Mutating a nanobody against a Neomicrococcus cupin

The target was a cupin from Neomicrococcus, possibly one domain of a larger protein. Its site combined a helical face, neighboring strands and the loops beside them. All structures and binding effects described here were computed, not measured.

Target sequence: MTKQSQEQVDRYIALMERQTSEGPTKHAVHELVRDGQLSQLLVYLAEGGQLSDHPKPPAAALQVLRGTITVAWTGENGVAQQEEIATGDLFVLPNAVHNVSPLGGAACFLLTRVVA

Starting nanobody: QVQLQESGGGLVMTGGSLRLSCAVSGRTSDVKALAWFRQAPGKEREFVSGMLLLIDAKYSADSVKDRFTISRDKTKNTVYLQMNSLKPEDTAVYYCAADTVNTVSISDNPDAYDYWGQGTQVTVSS

Structure prediction before any mutation:
Amino acid sequence: MTKQSQEQVDRYIALMERQTSEGPTKHAVHELVRDGQLSQLLVYLAEGGQLSDHPKPPAAALQVLRGTITVAWTGENGVAQQEEIATGDLFVLPNAVHNVSPLGGAACFLLTRVVA
Amino acid sequence: QVQLQESGGGLVMTGGSLRLSCAVSGRTSDVKALAWFRQAPGKEREFVSGMLLLIDAKYSADSVKDRFTISRDKTKNTVYLQMNSLKPEDTAVYYCAADTVNTVSISDNPDAYDYWGQGTQVTVSS
């Protein structure tokens, strides 16, 4: 499959909303694209959800599709850092362990990464 | 087709530890989530711990979250359940279950899982 239509993406987001509202966790993930080492994940965070302190992938960037997220990490000097990423914004993930949270409600983003 | 094989069960004293293994074979790339369930005599099968394999996101039931840890070895297609500080109420048959359908989040409902292992007995004595 070489195309992921907006209708297909919207169906996955609706499924993610339903499963996070009905199930025990407030995050959901689906791989939309896999082409060799290129991976694109659709990630949904319900209100109050979080992806906890994840190690830095080899290379990764995200674009927020709905809502707003906060990415938080500890800088090289030990000082807490964060960025708010709004719908449409692109962000290259820091070279550090980081966490991702929705801000002001549920959020959804596309994570593009290089995998082994 | 996906096959699941549990191992590592046995008899252990209260306060002891066991590590269960779930070896995944067949069409392993189809597996989206893997979970441990347990069933004590006369009780319904209950969720213990699960993992979304795409990002290794983990969740454990409240009754075990401070004692049990789920993990995996990607090179061996094996998921583990480390069980510490075991209690007699942890006595049950432990099942590994896989979801190969389009689940995007961890489910604690057994009906969400389409493949099951045969189970491994864990017995915790006083």

Numbering ran sequentially along each chain, without an antibody scheme. At the start, the binder's CDR2 lay against target P24, T25, H27, V29 to E31 and L41. Its CDR3 reached target L15, M16 and Q19 on the helix, as well as P24, T25 and H27 to H30. Each trial mutated the working design, the best binder so far, and was compared with it.

Trial 1. If S105G was made, binding was likely to be far poorer. In CDR3, S105 had hydrogen-bonded to target Q19, T25 and the H27 backbone while resting on A28. The variant had no reliable pose, perhaps because glycine emptied this niche and loosened the loop.

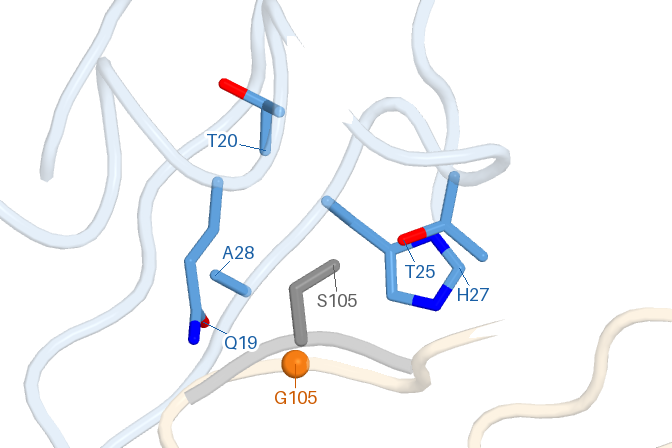
S105G near target Q19, T25, H27 and A28, with the old side chain gray, the new one orange and target residues blue. These views use one predicted model apiece and draw its polar contacts as dashes; only those that persist from model to model count as bonds in the text.

Trial 2. With D56G+S105M installed, the nanobody was predicted to be a far inferior binder. D56 in CDR2 had made no lasting target contact, while methionine removed the hydroxyl at 105. No dependable complex emerged, and the two effects could not be separated.

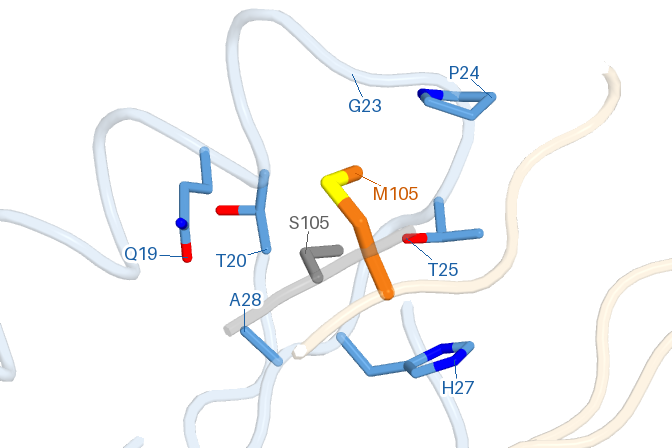
S105M near target Q19, T25, H27 and A28.

Trial 3. I55W was computed to be strongly unfavorable for binding. I55 in CDR2 had leaned on target V29, and the variant could not be placed with confidence. The double ring of tryptophan may have been too bulky for that strand surface.

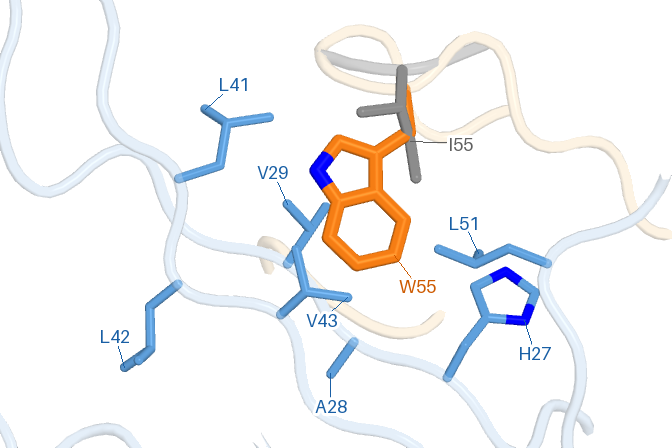
I55W, laid onto the earlier design's pose, near target V29, L41, V43 and L51.

Trial 4. If N102A+I106V was made, much poorer binding was expected. In CDR3, N102 had only grazed target Y12, L15 and Q19, and I106 had rested on T25. Both side chains became shorter and the pose became uncertain, but neither could be blamed alone.

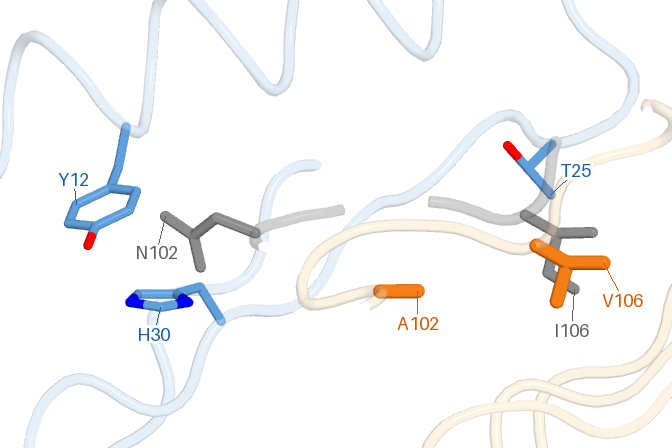
N102A+I106V near target Y12, T25 and H30.

Trial 5. With I106T installed, the modelled binder was markedly inferior. No trustworthy pose was found. Threonine is smaller and more polar than isoleucine, so the contact with target T25 probably depended on a sizable nonpolar side chain.

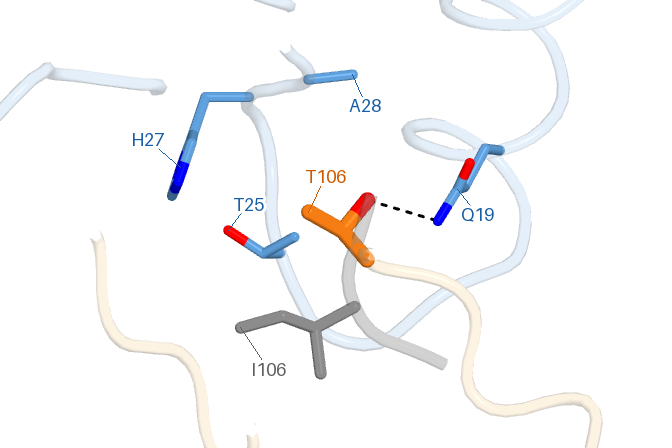
I106T near target Q19, T25, H27 and A28.

Trial 6. V104G+D108E was predicted to be unfavorable for binding. V104 had nestled against target L15, M16, A28 and H30, its backbone hydrogen-bonding to Q19 and the V29 backbone. D108, also in CDR3, had touched target P24. Glycine's flexibility and missing side chain were plausible costs, but without a settled pose or separate variants the cause stayed open.

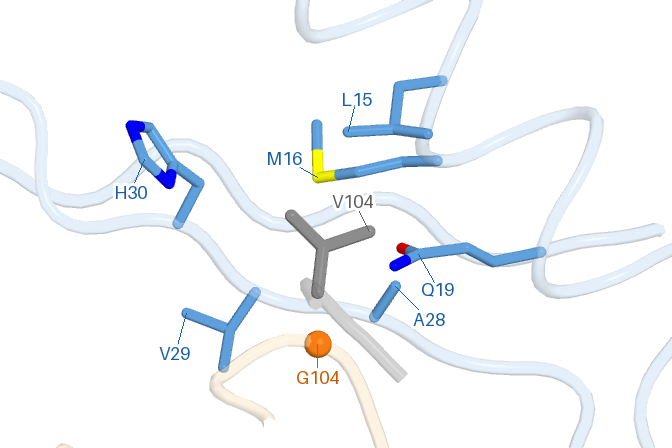
V104G near target L15, M16, Q19, A28, V29 and H30.

Trial 7. If A57S+N102R was made, binding was likely to be far better. In CDR2, S57 kept alanine's contact with target H27 and added a hydrogen bond, a natural pairing of hydroxyl and imidazole. R102 merely brushed target L15 and Q19, while the binder's L54 gained a backbone hydrogen bond to target R113. The new bonds may have steadied CDR2, though neither mutation was tested alone. The pair entered the working design.

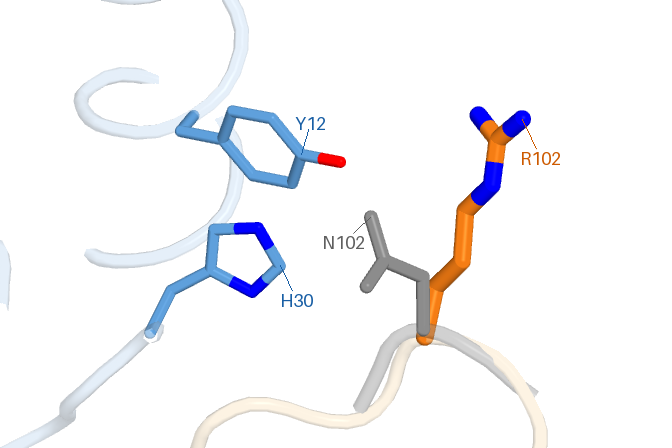
N102R near target Y12 and H30.

Trial 8. With L52I+S107G installed, the nanobody was expected to be a roughly equivalent binder. I52 in CDR2 settled onto target V29, which leucine had only skimmed, and CDR3 position 107 stayed marginal beside P24. The binder's K32 and R102 gained polar bonds to target E31. However, its L54 lost target H30 and its V104 lost L15 and M16. Gains and losses seemed to cancel, and the pair was not kept.

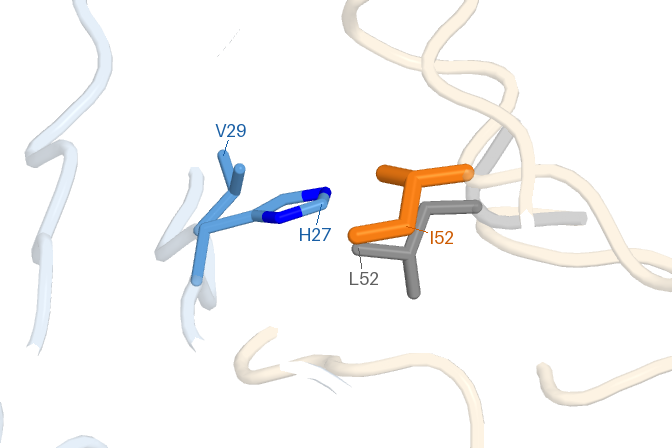
L52I near target H27 and V29.

Trial 9. S105W was predicted to be highly unfavorable for binding. Tryptophan lay against target Q19, G23 and A28 but made none of serine's hydrogen bonds. The binder's L54 also came off target V29 and H30, and its V104 off L15, suggesting that the rigid ring displaced both loops.

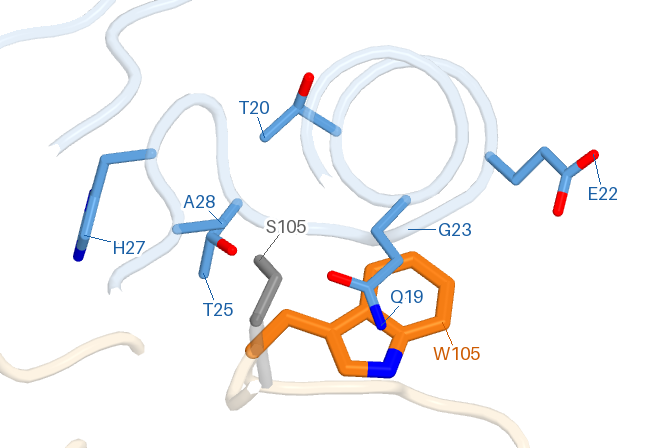
S105W near target Q19, G23, T25, H27 and A28.

Trial 10. If S105M+I106N was made, binding was likely to be much poorer. Serine's hydroxyl was gone, a polar amide replaced the isoleucine on target T25, and no credible pose remained. This fitted the result for I106T, although it did not isolate position 106.

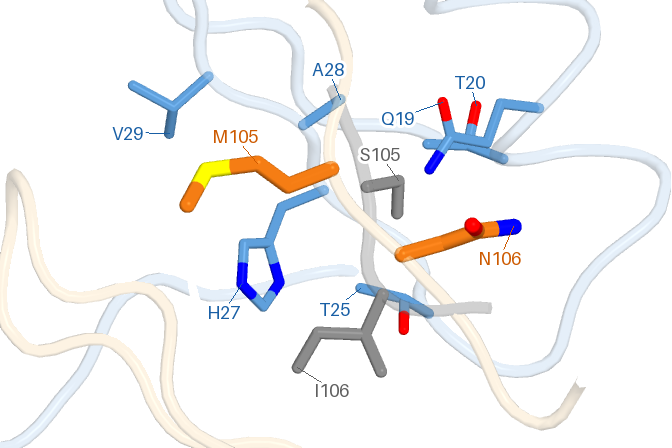
S105M+I106N near target Q19, T25, H27 and A28.

Trial 11. With V104P installed, the computed binder was far inferior. Proline touched only target V29, giving up valine's helix contacts and backbone hydrogen bonds. Its lack of an amide hydrogen probably prevented pairing with the target strand. The binder's S105 also lost its bonds to target Q19 and T25, and new bonds to target E31 and H54 did not compensate.

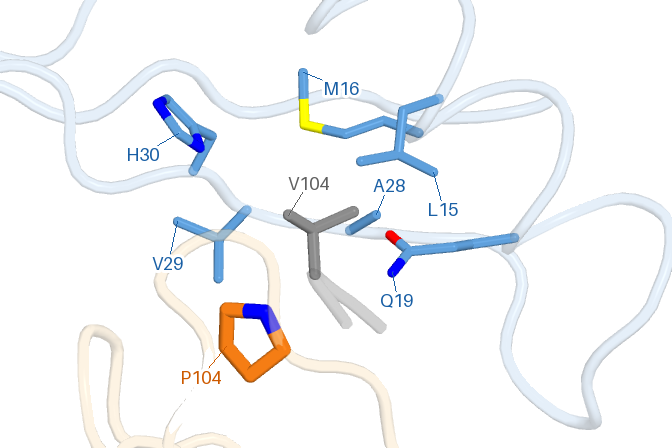
V104P near target L15, M16, Q19, A28, V29 and H30.

Trial 12. K32R was predicted to be favorable for binding. K32 in CDR1 had held no steady contact, whereas arginine hydrogen-bonded to target H30. Its longer reach and broad guanidinium group probably suited this polar stretch of strand. K32R joined the working design.

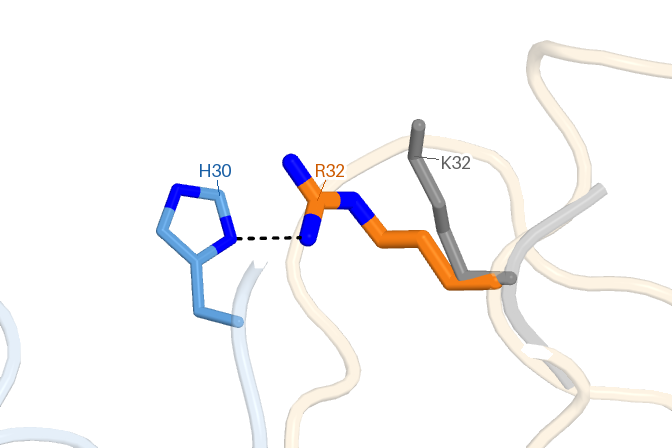
K32R near target H30.

Trial 13. If I55F was made, binding was likely to be comparable. Phenylalanine traded isoleucine's contact with target V29 for a mostly nonpolar patch of L41, V43, L51, H54 and L111, and the binder's T103 reached target M16. A single ring seemed to fit where tryptophan had not, albeit in a later design. The contacts did not explain the lack of gain, and I55 stayed.

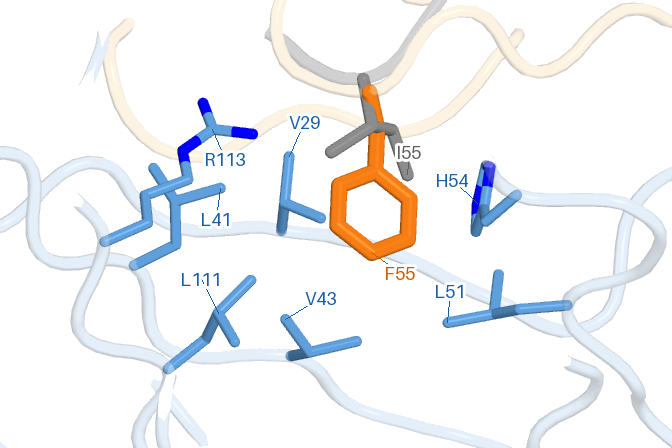
I55F near target V29, L41, V43, L51, H54 and L111.

Trial 14. With S105M installed, the nanobody was predicted to be about equivalent. Methionine exchanged serine's hydrogen bonds for packing across target Q19, T20, G23, T25 and A28. The binder's T103 gained target M16, while its I106 lost T25. The hydroxyl thus appeared dispensable here, and the earlier S105M losses may have reflected the partner mutations or the older backgrounds. S105M was not carried forward.

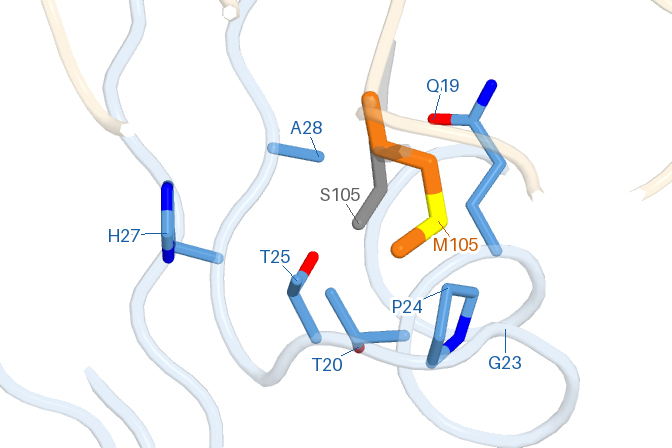
S105M near target Q19, T20, G23, T25 and A28.

Trial 15. L34V+S105A was computed to be favorable for binding. Position 34 in CDR1 had no stable target contact before or after. A105 dropped serine's hydrogen bonds but stayed against target Q19 and A28, and the binder's T103 gained target M16. A methyl group may have filled the niche without crowding it, or V34 may have acted indirectly. Both entered the working design.

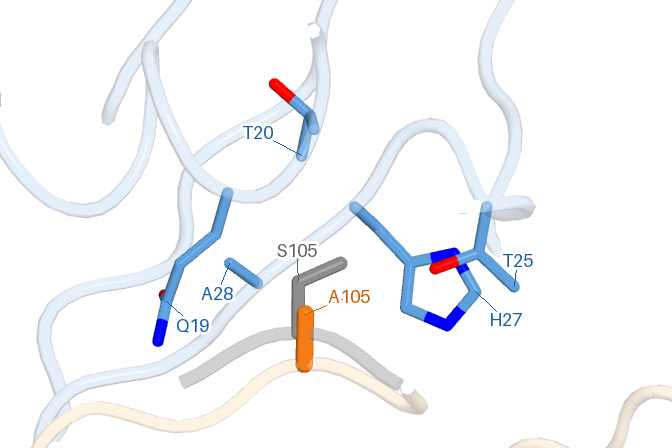
S105A near target Q19, T25, H27 and A28.

Trial 16. If V104N+A105H was made, far poorer binding was expected. N104 kept the backbone bond to target V29 and added contacts with V29 and H30, including a hydrogen bond to H30. H105 kept target Q19 but lost A28. The binder's T103 left target L15 and M16, and its R102 lost backbone pairing with E31. Either mutation could have shifted CDR3, and the pair was dropped.

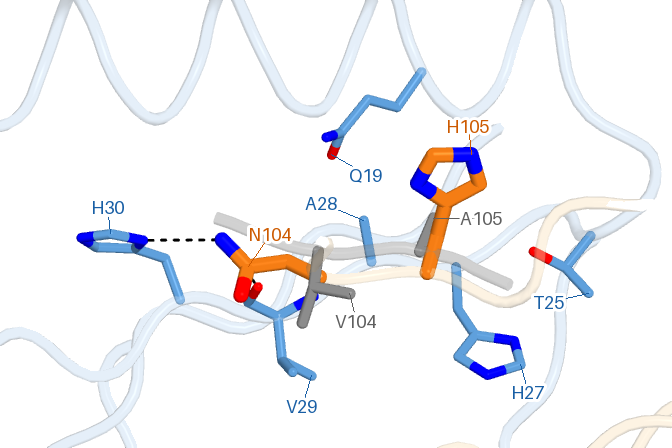
V104N+A105H near target Q19, A28, V29 and H30.

The best design was that of trial 15, carrying K32R+L34V+A57S+N102R+S105A. It was predicted to bind far better than the start, with a confidently modelled interface.

Final nanobody: QVQLQESGGGLVMTGGSLRLSCAVSGRTSDVRAVAWFRQAPGKEREFVSGMLLLIDSKYSADSVKDRFTISRDKTKNTVYLQMNSLKPEDTAVYYCAADTVRTVAISDNPDAYDYWGQGTQVTVSS

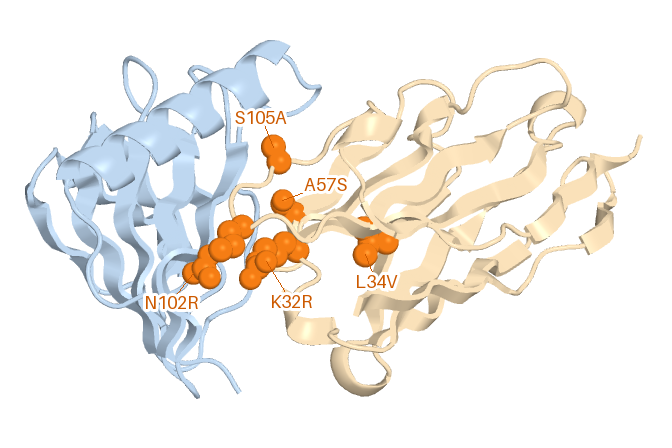
The final complex, with the target pale blue, the binder pale orange and side chains that differ from the start as orange spheres.

The predictions favored a CDR3 that paired with the target strand while covering the helix. In the final model, the backbones of binder R102 and V104 bonded to target E31 and V29, and binder T103 covered target L15 and M16. Valine remained the preferred residue at 104, alanine at 105 against target Q19 and A28, and isoleucine at 106 against T25.

In CDR2, the models favored nonpolar L54 and I55 over target V29, L41 and L51, with phenylalanine tolerated at 55. They also favored a small hydroxyl at 57 beside target H27, introduced together with R102. In CDR1, arginine was preferred at 32, where it finally formed a salt bridge with target E31 despite the like charge of target R34 nearby.

The predictions argued against tryptophan at binder 55 or 105, glycine at 105, proline at 104 and smaller polar residues at 106. Glycine or asparagine at 104 and histidine at 105 also fared poorly, though only in combinations. Added contacts did not improve predicted binding when CDR3 lost its hold on the helix.